# A nanobody against an AbiV family abortive infection protein

The starting design was a nanobody (VHH) that set all three CDR loops against a largely helical surface of its target, an AbiV family abortive infection protein from Gammaproteobacteria. All structures and outcomes described here were computed, and none was measured in the laboratory.

Target sequence: MQKFNDAIYILDGLAGDLIGSVLLLKETRRNNLLDNTAIQHKHIFRLCFTSVFMNCSKYVEFCDKYGKLLKDEVPELSQLQNKFKEEIKSRGIISFRNDYIGHIHSKKMGRPLSNTETQDKLESCIGGDDSLPFLNWIYPDESDLVSKDNYLVGVIELLHRALQIKL

Starting nanobody: QWQLVESGGGLVQAGGSLRLSCTASGFTFGTYLMGWYRQTAGNEREWVALILFTTITGYADSVKGRFTISRDNAKNTVYLQMNSLKPEDTAVYYCTASDIFDPDSDEYNYWGQGTPVTVSS

Residues are numbered sequentially along each chain, not by an antibody scheme. Binder residues L33, L50, L52, I56 and I100 gathered around the target's F45, while binder F53 and F101 both met target F49 and L122. Around this hydrophobic center, CDR1 hydrogen-bonded to target N115, and CDR2 to a target loop carrying D129 and D130.

## The CDR3 rim and the CDR2 face

S105D, in CDR3, left predicted binding about the same. The serine had only grazed target K42 and H43, whereas the aspartate hydrogen-bonded to H43. A polar bond at the rim may do little more than replace one with water. The starting design was retained.

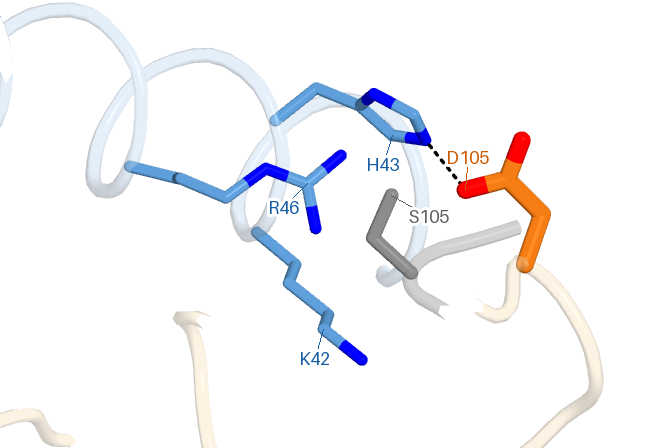
S105D beside target K42, H43 and R46, with the old side chain in gray, the new in orange and target residues in blue. Each close-up shows one of several predicted models, with close polar atoms joined by dashes; some don't hold up in repeat predictions, and the text doesn't count them.

I56F, in CDR2, brought a predicted gain. The isoleucine had rested on target F45 and F49. Phenylalanine kept both and extended to L25 and R29, while the neighboring binder T55 gained hydrogen bonds to target R29 and the S131 backbone. The longer side chain probably covered more of this nonpolar patch. The mutant became the best design so far, and the next swaps were made on it.

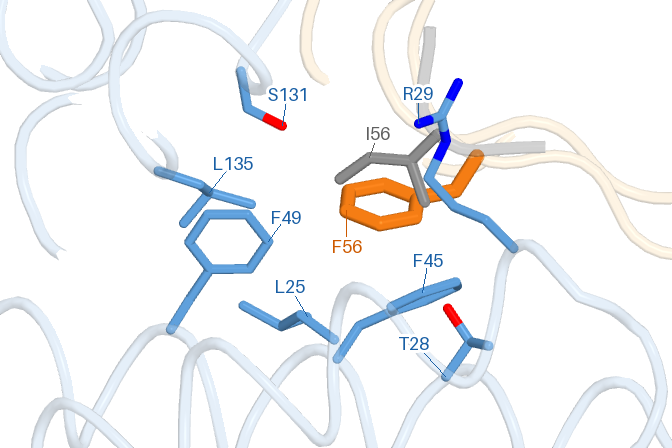
I56F among target L25, R29, F45 and F49.

With T55S, also in CDR2, predicted affinity fell. Threonine had hydrogen-bonded to target D130 and S131, bonded to R29 through its backbone and leaned on L132. Serine kept all but the bonds to S131. The missing methyl group may have helped to seat the residue and orient its hydroxyl.

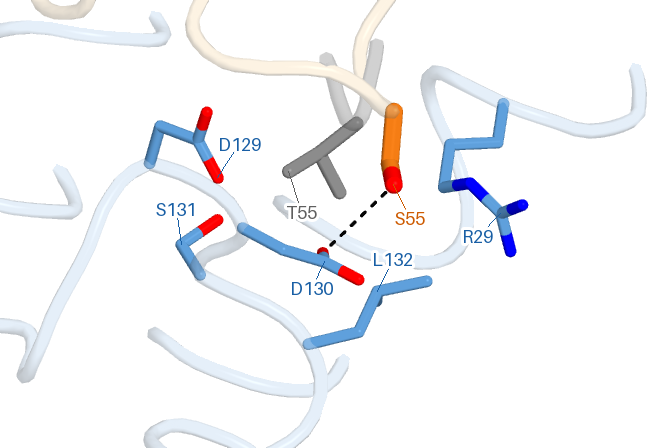
T55S with target R29, D130, S131 and L132.

The CDR2 mutant L50Q+F56V was predicted to bind far more weakly. Binder L50 had lain against target A38, H41 and F45, and binder F56 against L25, R29, F45 and F49. The mutant could not be placed reliably. A polar amide and a shortened side chain plausibly eroded the cover over F45, though their effects could not be separated.

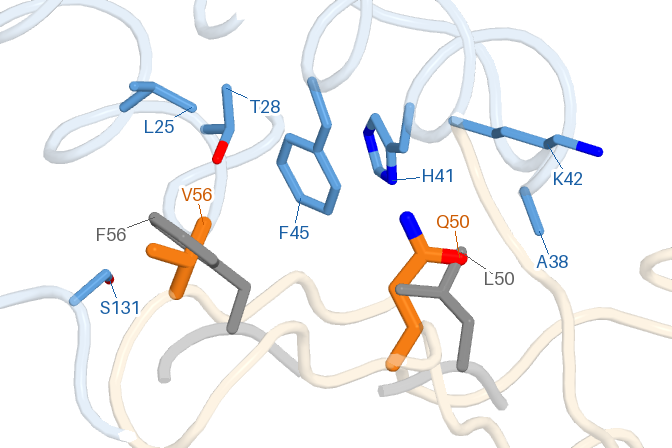
L50Q+F56V with target L25, A38, H41 and F45.

F56M made no appreciable difference to predicted affinity. Methionine gave up target F49 but still reached L25, R29 and F45, suggesting that hydrophobic reach mattered more at this CDR2 position than an aromatic ring. Phenylalanine stayed.

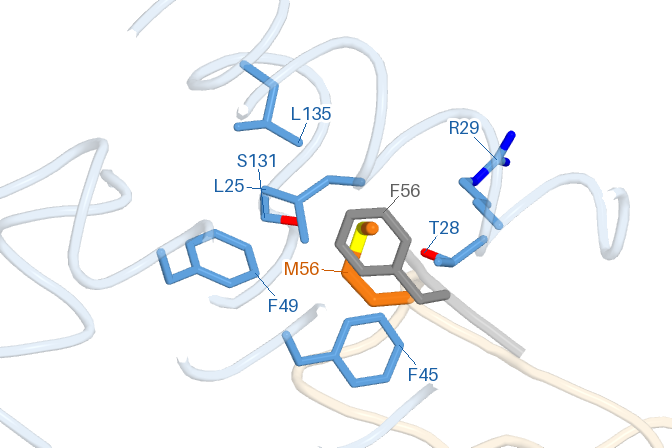
F56M among target L25, R29, F45 and F49.

## The hydrophobic center and its neighboring loop

I100D+D106K, both in CDR3, caused a large predicted loss. Binder I100 had pressed against target K42 and F45, whereas D106 had scarcely reached target I39 and K42. No dependable pose emerged for the mutant. Burying a carboxylate beside F45 would be costly, but the charge reversal at 106 may also have contributed.

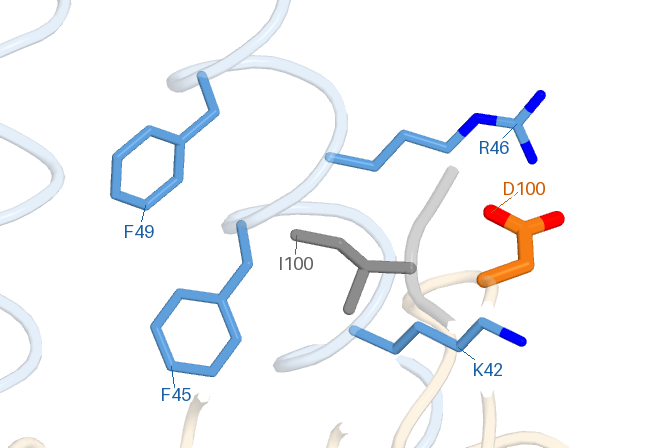
I100D, laid onto the earlier design's pose, with target K42, F45, R46 and F49.

L52P+Y59N, in CDR2, underperformed severely in silico. Binder L52 had touched target F45, and Y59 had made only glancing contact with target N31. The mutant's position was too uncertain to assign new contacts. Proline removes a backbone NH and restricts the chain, so it may have distorted the loop, although neither swap was tested alone.

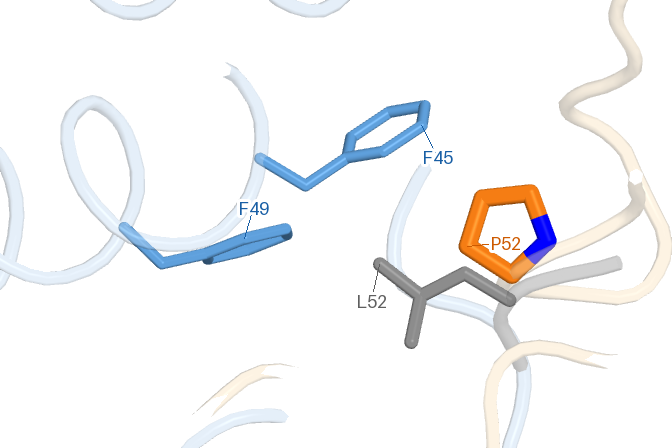
L52P beside target F45 and F49.

Predicted binding was much weaker for L50F+I100D, which spanned CDR2 and CDR3. Both original side chains had bordered target F45, and no trustworthy complex was obtained after their replacement. The larger ring may have crowded target A38 and H41, while aspartate again brought charge to a nonpolar site. Both mutants carrying I100D fared badly, but each had a second swap.

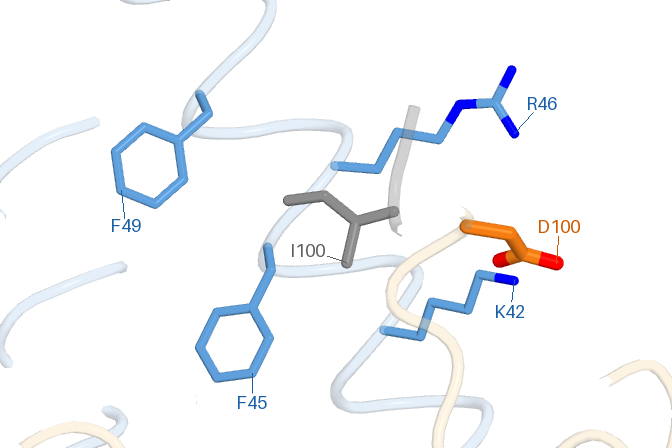
I100D superimposed on the earlier design's pose, near target K42, F45, R46 and F49.

Predicted affinity fell steeply with T55W in CDR2. Tryptophan lay against target K26 and L132 and kept the backbone bond to R29, but forfeited threonine's hydrogen bonds to D130 and S131. Some CDR1 contacts with target N115 and Q119 also disappeared. A bulky ring seemed a poor substitute for a small hydroxyl against this polar loop.

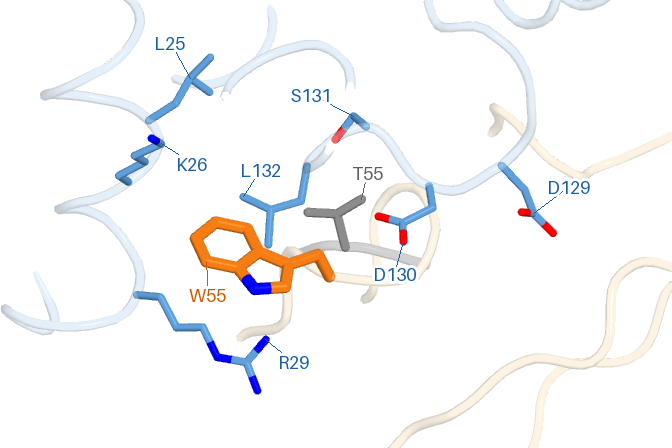
T55W with target K26, R29, D130, S131 and L132.

F101H, in CDR3, produced a large predicted loss. The phenylalanine had nestled among target F49, F53, F96, I101 and L122, whereas histidine touched only target Y100. The smaller, more polar ring was probably unable to fill this hydrophobic pocket or repay the cost of shedding its water. The best design so far still carried I56F alone.

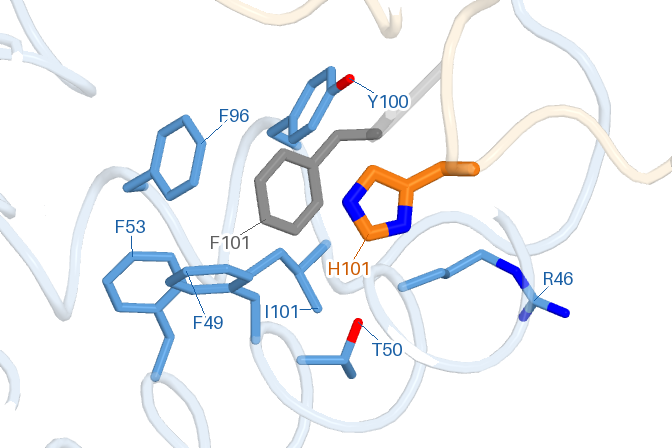
F101H among target F49, F53, F96, Y100 and I101.

## CDR1 and the acidic edge

G30D, in CDR1, was essentially neutral in silico and was not kept. The backbone hydrogen bond to target Q119 survived, as a bond needing no side chain often can. The added carboxylate sat near the like charge of target E123 without an evident net penalty.

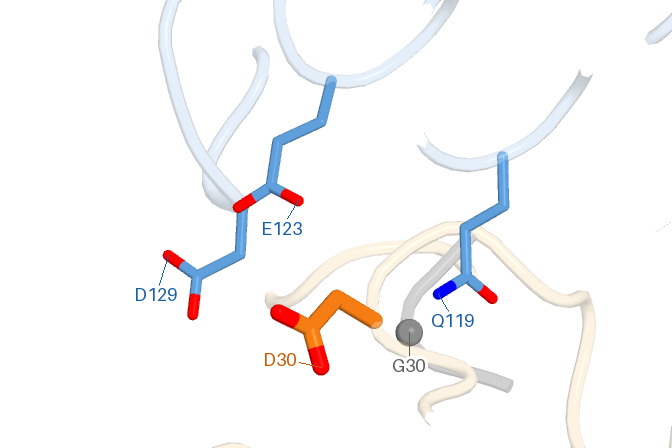
G30D near target Q119, E123 and D129.

L33K+T54V was predicted to bind much more weakly. In CDR1, L33 had contacted target K42 and F45, and in CDR2, T54 had hydrogen-bonded to the backbone of target D129. The mutant had no reliable placement. Lysine beside K42 could be repelled, and valine lacks threonine's hydroxyl, so either swap or both could have been responsible.

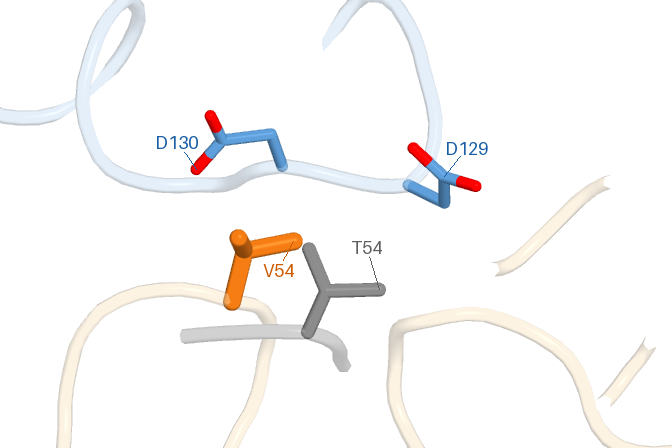
T54V beside target D129 and D130.

T55E, in CDR2, underperformed the best design so far in silico. Glutamate hydrogen-bonded to target S131 and the L132 backbone, but lost threonine's bonds to R29 and D130 and placed its charge near D130, where repulsion was likely. Together with serine and tryptophan, it suggested a site suited to threonine's compact, branched shape and neutral hydroxyl.

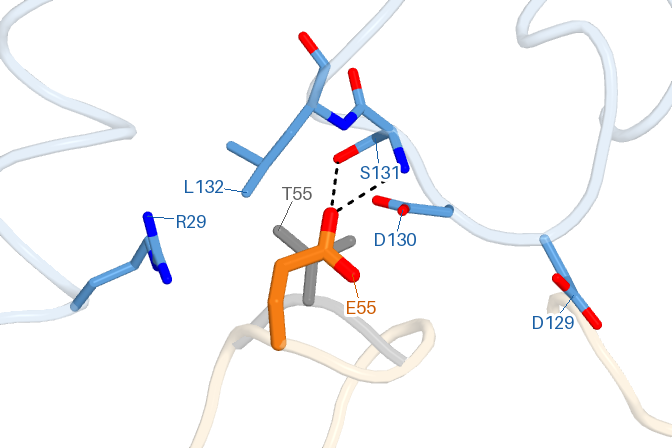
T55E with target R29, D130, S131 and L132.

Predicted affinity rose with T31G+D104S. In CDR1, T31 had rested on target Q119, L122 and E123, while glycine only brushed the first two. The adjacent binder Y32 gained packing and a backbone hydrogen bond with Q119, and binder L52 regained target F49, although binder F27 and T28 lost contacts with target N115. In CDR3, position 104 had no steady target contact before or after.

Glycine may have let CDR1 settle differently, or removing the aspartate may have helped indirectly, and neither swap could be credited alone. Both were carried forward with I56F as the best design so far.

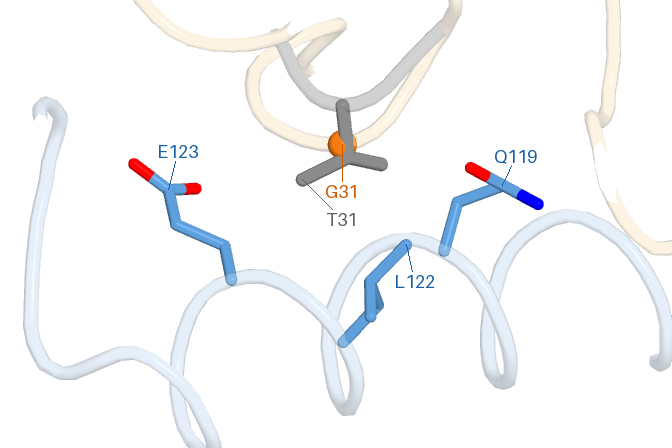
T31G beside target Q119, L122 and E123.

## Polar contacts of CDR3 and the CDR2 flank

D102Y, in CDR3, led to a predicted loss. The aspartate had formed a salt bridge with target K107 and a backbone hydrogen bond to target Y100. Tyrosine made neither and merely skimmed target R46, so its extra surface apparently could not replace a well-placed charge pair.

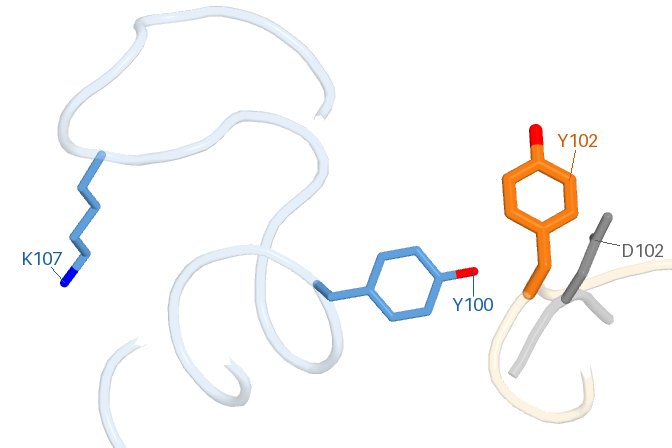
D102Y with target Y100 and K107.

For T54K+D99N, predicted binding was far weaker. In CDR2, lysine kept the backbone-to-backbone bond with target D129 but lost threonine's additional bond to that backbone. In CDR3, asparagine retained aspartate's hydrogen bond to target Q119 and added contacts with N115 and T118. These modest changes did not explain the size of the loss.

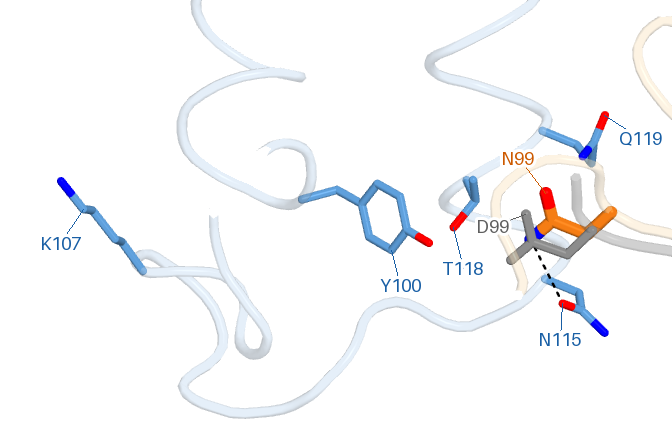
D99N near target K107, N115, T118 and Q119.

F56L, in CDR2, was predicted to bind about as tightly as the best design so far, which remained in place. Leucine lost the ring's contact with target L135 but kept L25, R29, F45 and F49. Like methionine, and unlike the original isoleucine, it reached L25 and R29. Binder T55 also lost its bonds to target S131, suggesting that those bonds alone did not account for the preference for threonine.

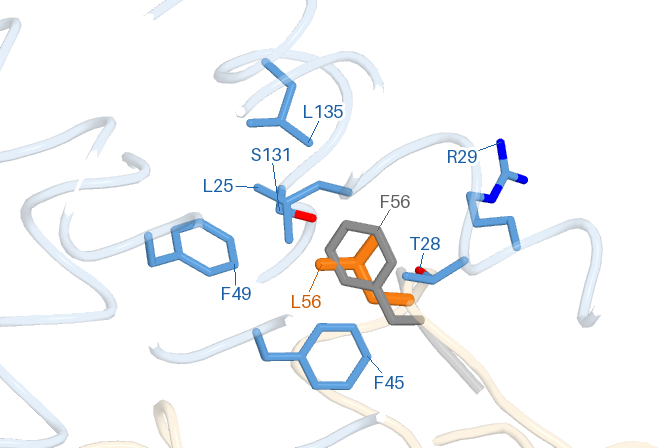
F56L among target L25, R29, F45, F49 and L135.

P103Y+D106E, in CDR3, left predicted affinity roughly level and was not adopted. Tyrosine settled against target R46, which proline had hardly reached, while glutamate remained as marginal to target K42 as aspartate had been. Extra contact along this rim appeared to add little.

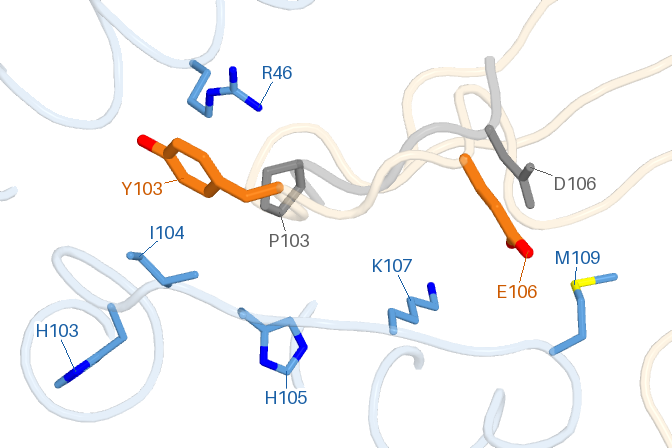
P103Y+D106E with target R46, H103, I104 and K107.

## The assembled interface

The best design overall was T31G+I56F+D104S. It was predicted to bind far more tightly than the starting nanobody, and its interface was modelled with confidence.

Final nanobody: QWQLVESGGGLVQAGGSLRLSCTASGFTFGGYLMGWYRQTAGNEREWVALILFTTFTGYADSVKGRFTISRDNAKNTVYLQMNSLKPEDTAVYYCTASDIFDPSSDEYNYWGQGTPVTVSS

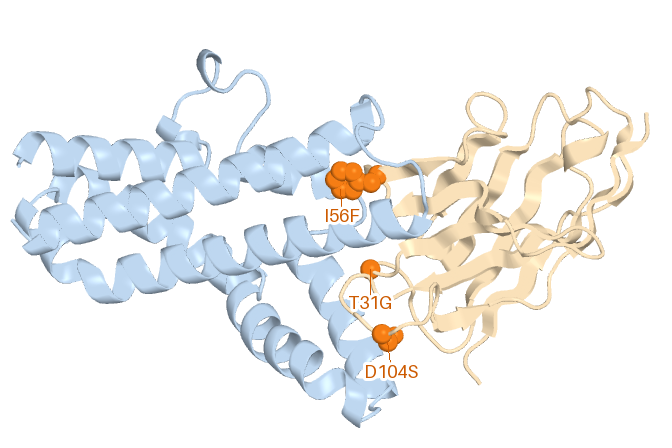
The whole final complex, with the target in pale blue, the binder in pale orange and the side chains that differ from the start as orange spheres.

The predictions favored a binder that covered the target's F45 and F49 with nonpolar side chains. Binder F101 occupied the adjoining aromatic pocket, and position 56 did best with a hydrophobic residue long enough to reach target L25 and R29, whether phenylalanine, methionine or leucine. Binder L33, L50, L52 and I100 completed the cover, although they were only changed in double mutants. Binder F53 and the framework's W47 also packed against the target but were never varied.

Around that center, the predictions favored threonine at binder position 55 against the target's D130 loop, and aspartate at 102 opposite target K107. Binder T54 and D99 made hydrogen bonds that seemed worth preserving, while glycine at 31 and serine at 104 were favored as a pair. Added contacts at the CDR3 rim brought no clear predicted benefit. The changes to avoid were polar or charged residues in the hydrophobic center, a smaller, bulkier or acidic side chain at 55, and loss of the salt bridge at 102.